The target was a DUF3224 domain-containing protein from Thermocrispum agreste.

Target sequence: MTDNTLTVQTWDEHIVSGSKGTPRVAHAHATYEYAGLIEGASIADALLYYAETGDDGDSTSFALERIEGTVEGRKGSFIVRHEYRISAATHHVSSTFTVVPGSATGELTGMTGSGTTSGSSQTMNYTFEPVFG

Starting nanobody (VHH) binder, numbered sequentially along the chain: EVQLVESGGGLVQPGGSLRLSCAASDYDFFFVEMGWYRQAPGKGREFVAAIKLNGDADYADSVKGRFTISRDNSKNTVYLQMNSLRAEDTAVYYCAAKGAFSPDFDYWGQGTQVTVSS

Computed backbone of the complex, before any changes:
Amino acid sequence: MTDNTLTVQTWDEHIVSGSKGTPRVAHAHATYEYAGLIEGASIADALLYYAETGDDGDSTSFALERIEGTVEGRKGSFIVRHEYRISAATHHVSSTFTVVPGSATGELTGMTGSGTTSGSSQTMNYTFEPVFG
Amino acid sequence: EVQLVESGGGLVQPGGSLRLSCAASDYDFFFVEMGWYRQAPGKGREFVAAIKLNGDADYADSVKGRFTISRDNSKNTVYLQMNSLRAEDTAVYYCAAKGAFSPDFDYWGQGTQVTVSS
């Protein structure tokens, strides 16, 4: 019983343009640990948009994340691009992500695929459908 | 709904010590940074100390060497050990926290009074 989870190890976020109470952009630098279909560690960098009113609607926030470890036992690394939806009131986040074409290395070379993340706690759930090259 | 609850404030003589605690009401909710701010009478709220999920801490210059912040991630609790207290440390001390996907300290306690006087 190994669920597909990712766990926040570090999270450093600050406003880079604008100010609280206005439309603004923040940068987050994060590290995660993956379990399940993906096993390993990652580093992510996000640009996060926050609306003036606090109502988030559909977010335009995105991140690039480099994951290093195994996918179904195949060793390598790959980069994914996330598009986020964030509820500021509940801290619930979801994303869809895709493998950046050409980014996979090692036994993962040629891999493509997509997935989702969701959660509101330190440990979040993900799905991933890899297509090996 | 998550609430932060401070404790440990009180009256102390100059040179004395106090240990403040702040706990979140919901153990399943986690914070990537927790800290303390204070507000003295007639002044604005000022930063005292903050600690990140990995334990990295930052302090206001006025408290470096005298105050120590720590956290217990399993209890969602942050502590402020205040040593060598001075009259100018008299203030209401507020616990503050921020979660992932939030650029600001959005969670605040109601405050606990610290009074340093002989």
């Amino acid at each position: 019983m190994t669920d597909n989870t990712l766990t926040v190890q570090t999270w450093d976020e600050h406003i880079v343009s604008g100010s609280k109470g206005t439309p603004r952009v923040a940068h987050a630098h994060a590290t995660y640990e993956y379990a399940g279909l993906i096993e390993g560690a990652s580093i992510a960098d996000a640009l996060l948009y926050y609306a003036e009113t606090g109502d988030d609607g559909d977010s335009t926030s995105f991140a690039l994340e480099r994951i290093e470890g195994t996918v179904e036992g195949r060793k390598g690394s790959f980069i994914v691009r996330h598009e986020y939806r964030i509820s500021a009131a509940t801290h619930h986040v979801s994303s869809t992500f895709t493998v950046v074409p050409g980014s996979a290395t090692g036994e993962l070379t040629g891999m493509t695929g997509s997935g989702t993340t969701s959660g509101s706690s330190q440990t979040m759930n993900y799905t991933f459908e890899p297509v090996f090259g | 709904e998550v609430q932060l609850v401070e404790s440990g404030g009180g009256l102390v003589q100059p040179g004395g010590s106090l240990r403040l605690s702040c706990a979140a009401s919901d153990y399943d909710f986690f914070f990537v940074e927790m800290g303390w701010y204070r507000q003295a009478p007639g002044k604005g709220r000022e930063f005292v100390a903050a600690i990140k999920l990995n334990g990295d801490a930052d302090y206001a210059d006025s408290v470096k060497g005298r105050f120590t912040i720590s956290r217990d991630n399993s209890k969602n609790t942050v502590y402020l050990q205040m040593n060598s207290l001075r009259a100018e440390d008299t203030a209401v001390y507020y616990c503050a926290a921020k979660g992932a996907f939030s650029p600001d300290f959005d969670y605040w306690g109601q405050g606990t009074q610290v009074t340093v006087s002989s």

All structures and binding outcomes here were predicted by computation, not measured.

## Variant 1: S102->R

The binder's S102, in CDR3, made backbone hydrogen bonds to target E13 and Y50. In the model, S102->R appeared to leave the binder worse at binding than the starting design.

Arginine kept the Y50 bond and gained one to target H91, but both it and binder K98 were left without bonds to E13. The new contact probably did not repay those losses.

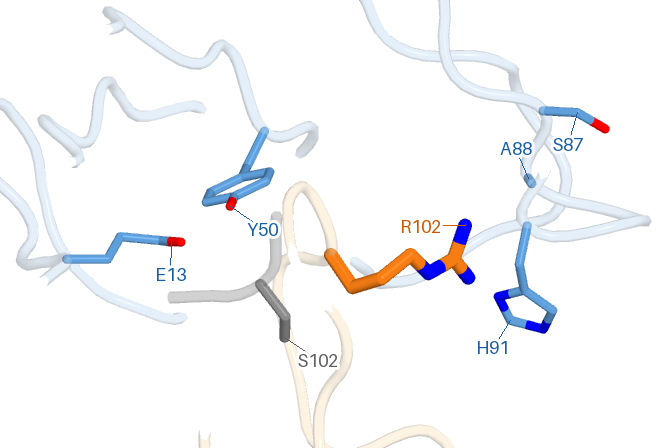
S102->R is shown with the old side chain in gray, the new one in orange, and target residues including E13, Y50 and H91 in blue. Throughout, dashed lines are the polar contacts of just the one model drawn; only those that persist from model to model count as bonds in the text.

## Variant 2: K52->Q

The binder's K52, in CDR2, formed a salt bridge with target D12. With K52->Q in place, the starting design was predicted to remain the better binder.

Glutamine only grazed target E13 and H14, and the pose shifted, rearranging contacts in CDR1 and CDR3. A neutral amide cannot replace a charge pair, which may have helped hold the binder in position.

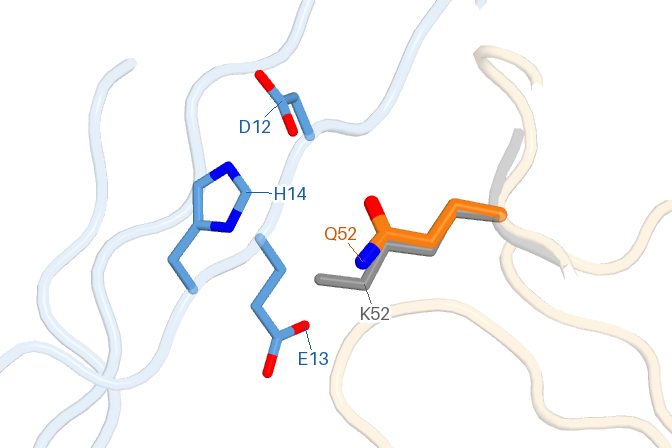
K52->Q is shown near target D12, E13 and H14, with the old binder laid onto the new pose.

## Variant 3: A100->P and Y107->D

In the binder's CDR3, A100 rested against target W11, while Y107 lay against target H91 and hydrogen-bonded to it. The variant with A100->P and Y107->D was predicted to bind about as tightly as the starting design, which was retained.

Proline still met W11, but aspartate hardly reached H91. Both mutations may have been harmless here, or a gain from one may have hidden a loss from the other.

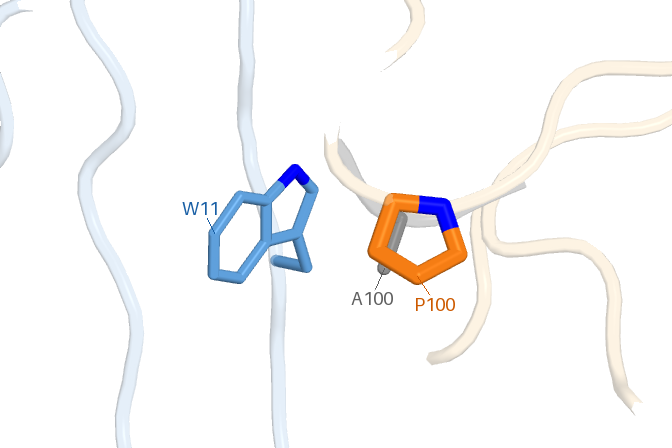
A100->P is shown beside target W11.

## Variant 4: F101->M

The binder's F101, in CDR3, sat in a hydrophobic pocket formed by target W11, L48, Y84, I86 and V93. As modelled, F101->M appeared to weaken binding relative to the starting design.

Methionine reached the same residues, but binder K98 and S102 lost their hydrogen bonds to target E13. A flexible chain probably filled the pocket and braced the loop less well than a broad, rigid ring.

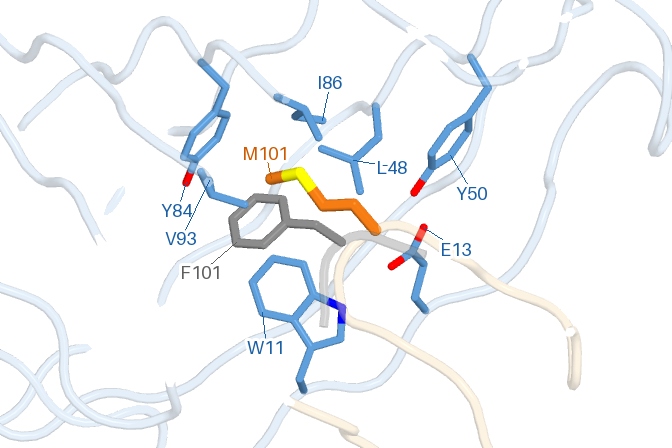
F101->M is shown among target W11, L48, Y84, I86 and V93.

## Variant 5: F30->D and D104->Y

The binder's F30, in CDR1, touched target V8, S121 and Q122, and its D104, in CDR3, touched target K20. Against a variant carrying F30->D and D104->Y, the starting design was expected to be by far the better binder.

The variant could not be placed reliably on the target, so its contacts were unknown. Putting a charge beside the nonpolar V8 was a plausible cost, though this pair could not apportion the blame.

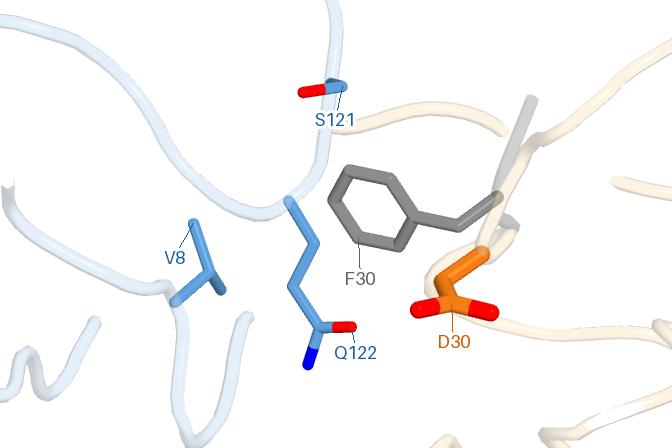
F30->D is shown near target V8, S121 and Q122, with the variant laid onto the earlier design's pose.

## Variant 6: G99->P and A100->I

In the binder's CDR3, G99 had no consistent contact with the target, and A100 touched target W11. The variant with G99->P and A100->I was predicted to bind more tightly than the starting design. It became the best design so far, and both mutations were carried forward.

Proline leaned on target H91, isoleucine stayed against W11, and binder L53 reached target V8, although F101 and S102 in the binder each lost a backbone hydrogen bond. Proline may have stiffened the loop while isoleucine added nonpolar surface, but neither could be credited alone.

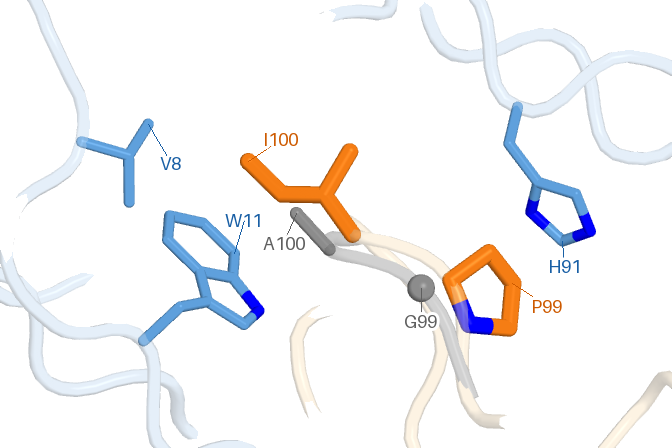
G99->P and A100->I are shown with target V8, W11 and H91.

## Variant 7: F101->L and Y107->A

The binder's F101 occupied the hydrophobic pocket and made a backbone hydrogen bond to target Y50, while its Y107 touched target H91. In the model, F101->L with Y107->A appeared to give a poorer binder than the best design so far.

Leucine met H91 but lost target L48, Y84 and Y50, and alanine made no lasting contact. Both side chains had shrunk, so lost packing at either site could have explained the result.

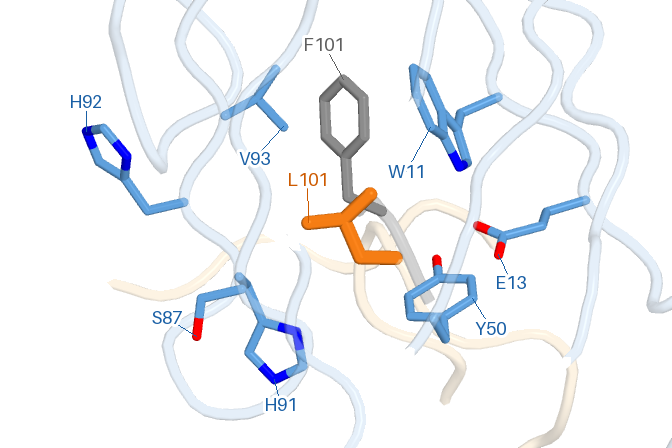
F101->L is shown with target W11, Y50, H91 and V93.

## Variant 8: L53->S and F101->L

Here F101->L in the pocket was paired with L53->S in the binder's CDR2, where leucine had touched target V8. With both made, the best design so far was predicted to stay well ahead, binding far more strongly.

Serine hydrogen-bonded to the backbone of target W11, and L101 kept the pocket contacts but lost the bond to target Y50. The pose shifted, breaking the salt bridge from binder K52 to target D12. That disruption probably outweighed the new bonds, though neither mutation was isolated.

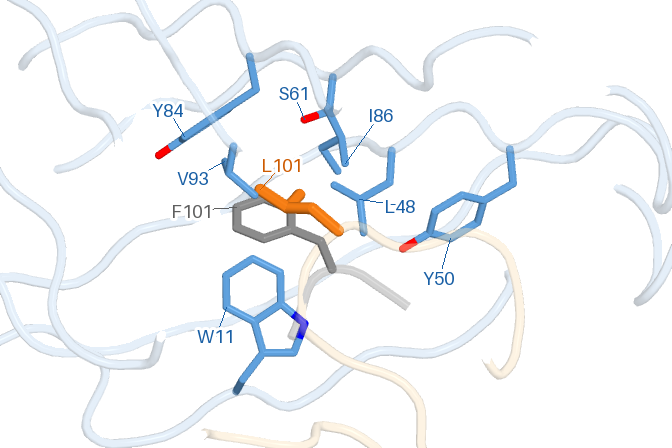
F101->L is shown among target W11, L48, Y50, Y84, I86 and V93.

## Variant 9: I100->F

The binder's I100 touched only W11 on the target. The I100->F variant was computed to bind more tightly than the best design so far and took its place, carrying P99 and F100 forward.

Phenylalanine kept W11 and extended to target V8, V93 and M124, while binder F29 regained a contact with target H91. The larger ring probably covered a hydrophobic patch that isoleucine could not span. Shielding such surface from water generally favors association.

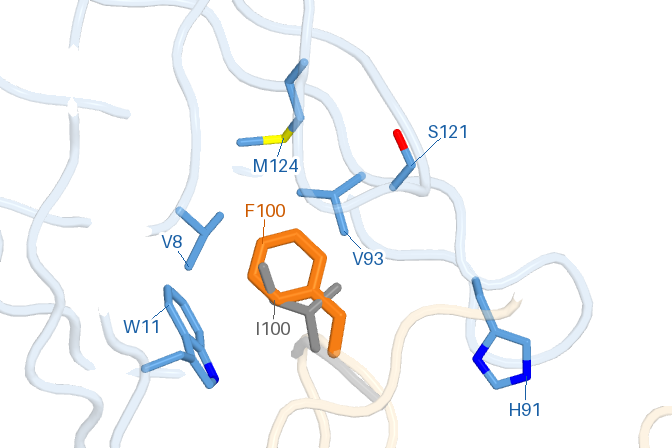
I100->F is shown with target V8, W11, V93 and M124.

## Variant 10: K98->R and Y107->F

In the binder's CDR3, K98 hydrogen-bonded to the backbone of target E13, and Y107 to target H91. As modelled, K98->R with Y107->F appeared to leave binding weaker than in the best design so far.

Arginine formed a salt bridge with E13, and phenylalanine, lacking a hydroxyl, touched H91 without bonding to it. The pose moved, separating binder K52 from target D12 and binder N54 from target T10. The new charge pair seemingly did not make up for these losses, and either mutation could have been responsible.

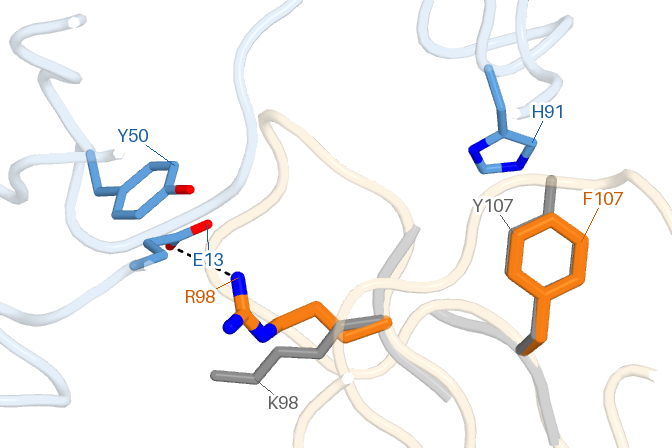
K98->R and Y107->F are shown near target E13, Y50 and H91, with the old binder laid onto the new pose.

## Variant 11: Y107->L

The binder's Y107 offered target H91 both a packing surface and a hydrogen bond. If Y107->L went ahead, the best design so far was expected to be much the stronger binder.

Leucine found no stable partner on the target, suggesting that hydrophobic bulk could not stand in for tyrosine. Yet aspartate had been tolerated here alongside A100->P, so the value of the H91 contact may have depended on the rest of the loop.

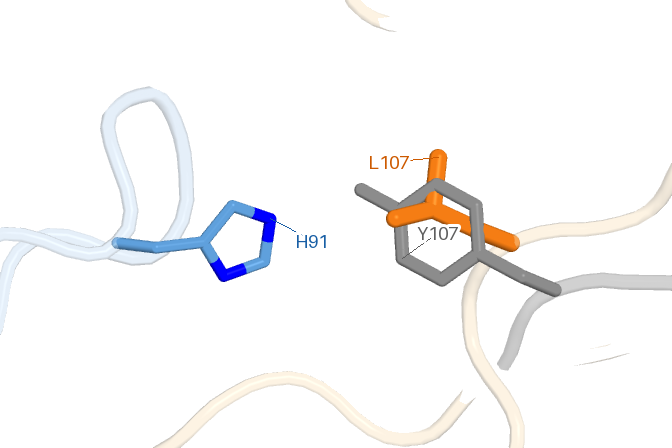
Y107->L is shown beside target H91.

## Variant 12: V32->G

The binder's V32, in CDR1, nestled against target W11. The V32->G variant was predicted to bind far less tightly than the best design so far.

Glycine scarcely reached W11, and binder P103 lost contact with target E13, H14 and A26. New polar contacts, including a salt bridge from binder D104 to target R24, did not compensate. Removing the side chain probably left a gap beside the tryptophan and loosened the loop.

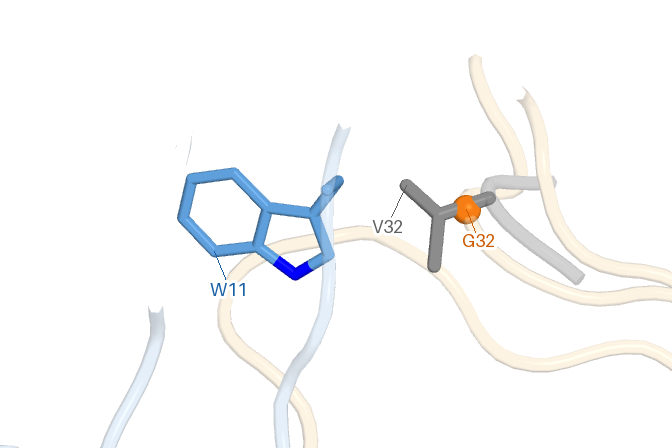
V32->G is shown beside target W11.

## Variant 13: L53->Y

The binder's L53 now only brushed target V8, Q9, T10, W11 and Q122. In the model, L53->Y appeared to make the binder far worse than the best design so far.

Tyrosine lay against T10 and hydrogen-bonded to Q122. However, target D12 lost its salt bridge with binder K52 and ended up near binder D56, another negative charge. The bulky ring may have displaced CDR2, exchanging attraction for repulsion.

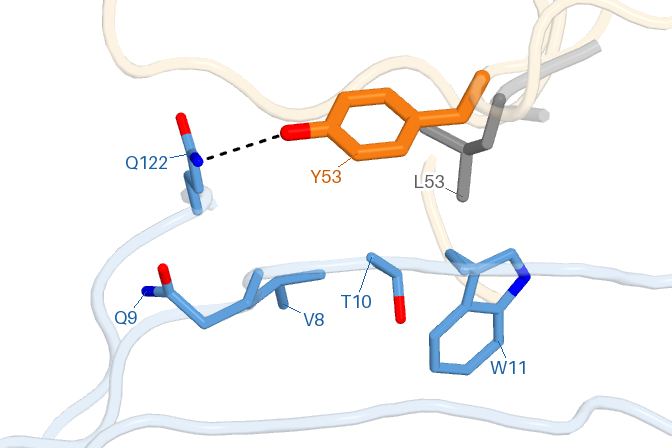
L53->Y is shown near target T10, W11 and Q122, with the old binder laid onto the new pose.

## Variant 14: N54->D

The binder's N54, in CDR2, rested on target T10. With N54->D, the best design so far was predicted to be roughly matched, and the mutation was not kept.

Aspartate made the same contact. The two side chains are similar in shape, and the added charge apparently mattered little here.

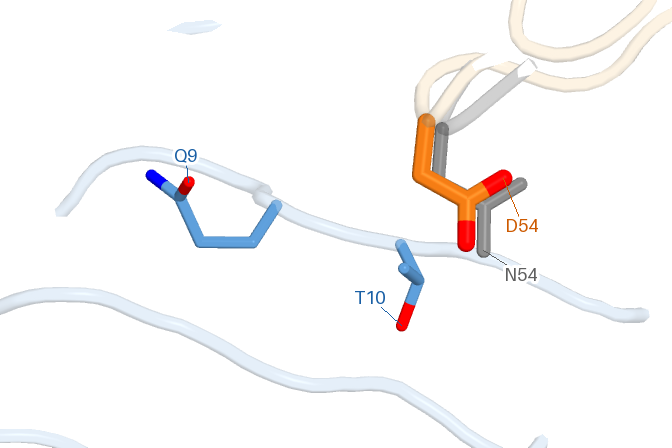
N54->D is shown with target Q9 and T10.

## Variant 15: P99->M and F101->H

The binder's P99 touched target H91, and its F101 filled the hydrophobic pocket. The variant with P99->M and F101->H was computed to bind less tightly than the best design so far.

Methionine kept H91, while histidine stayed in the pocket but lost target Y84. A smaller, more polar ring probably suited the pocket less well, although losing proline's rigidity could also have contributed.

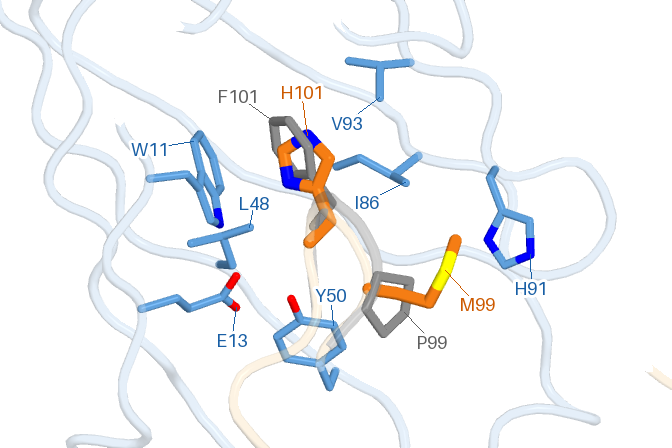
P99->M and F101->H are shown with target W11, L48, I86, H91 and V93.

## Variant 16: F100->A

The binder's F100 spanned target V8, W11, V93 and M124. As modelled, F100->A, which restored the starting residue, appeared to weaken binding relative to the best design so far.

Alanine reached only W11. Binder F101 and S102 recovered their earlier backbone hydrogen bonds, so covering the hydrophobic patch was probably worth more than those bonds.

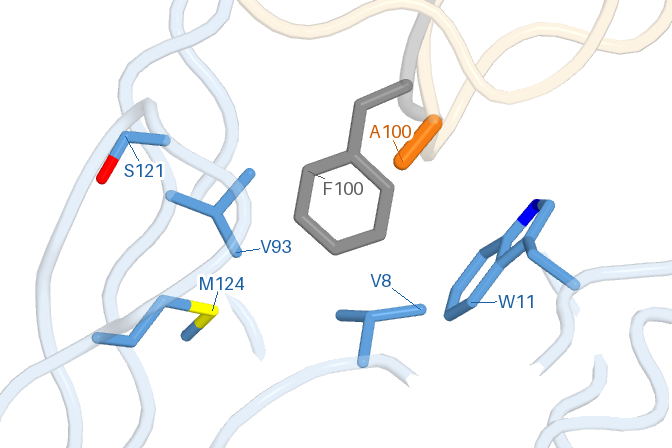
F100->A is shown with target V8, W11, V93 and M124.

## Variant 17: F30->R

The binder's F30 lay across target V8, S121 and Q122. If F30->R was made, the best design so far was predicted to remain the better binder by a wide margin.

Arginine retained only Q122, and binder F100 lost target M124. Together with the earlier variant containing aspartate here, this suggested that a nonpolar ring suited the site better than a charge of either sign.

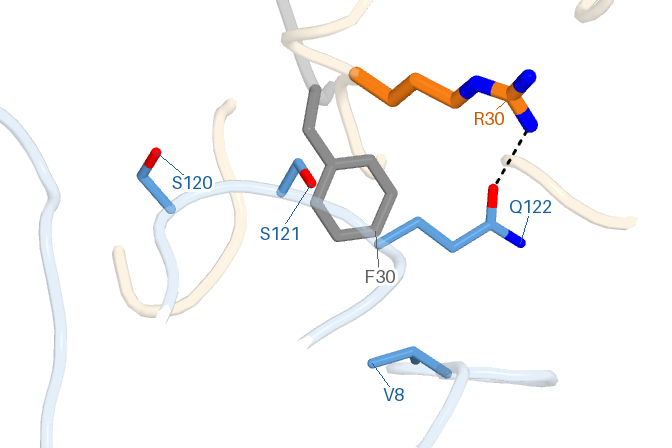
F30->R is shown with target V8, S120, S121 and Q122.

## Variant 18: D104->Y

The binder's D104 sat against target K20. The variant with D104->Y alone was predicted to bind less tightly than the best design so far.

Tyrosine kept K20, reached target I15 and hydrogen-bonded to target R24, while binder P103 lost target A26. These contacts did not readily explain the decline. A negative charge near K20 and R24 may have been more useful than extra packing.

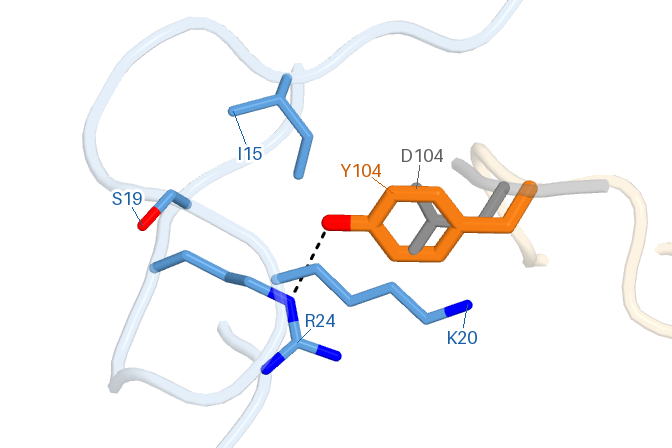
D104->Y is shown with target I15, S19, K20 and R24.

## The final design and what the predictions favored

The overall best was variant 9, which differed from the start by G99->P and A100->F. It was predicted to bind far better than the starting design, and its interface was modelled with confidence.

Final sequence: EVQLVESGGGLVQPGGSLRLSCAASDYDFFFVEMGWYRQAPGKGREFVAAIKLNGDADYADSVKGRFTISRDNSKNTVYLQMNSLRAEDTAVYYCAAKPFFSPDFDYWGQGTQVTVSS

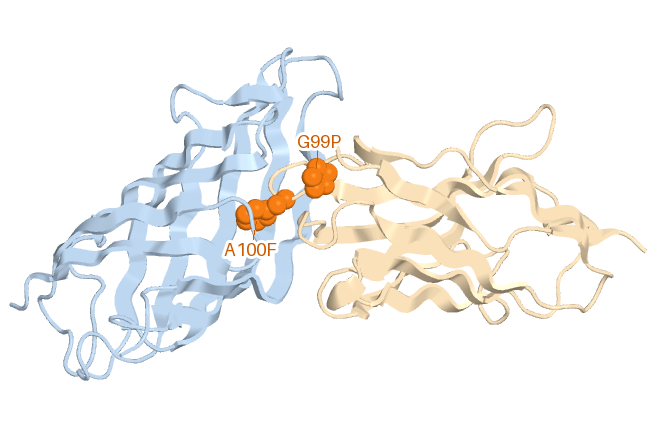
The final complex is shown with the target in pale blue, the binder in pale orange, and the side chains that differ from the start as orange spheres.

The predictions favored a hydrophobic core around target W11. The binder supplied it with phenylalanine at 101 in the pocket, another at 100 reaching target V8, V93 and M124, and the nonpolar F30 and V32 alongside. Proline at 99 fitted this arrangement, though its own contribution was never isolated.

Around that core, they favored a positive binder residue at 52 facing target D12, aspartate at 104 near target K20 and, in the final loop, tyrosine at 107 against target H91. Position 54 accepted asparagine or aspartate. They argued against smaller or more polar residues in the core, charge at 30, and bulky replacements such as tyrosine at 53 or arginine at 102. New hydrogen bonds or salt bridges did not improve predicted binding when they came at the expense of the hydrophobic core or the pairing with target D12.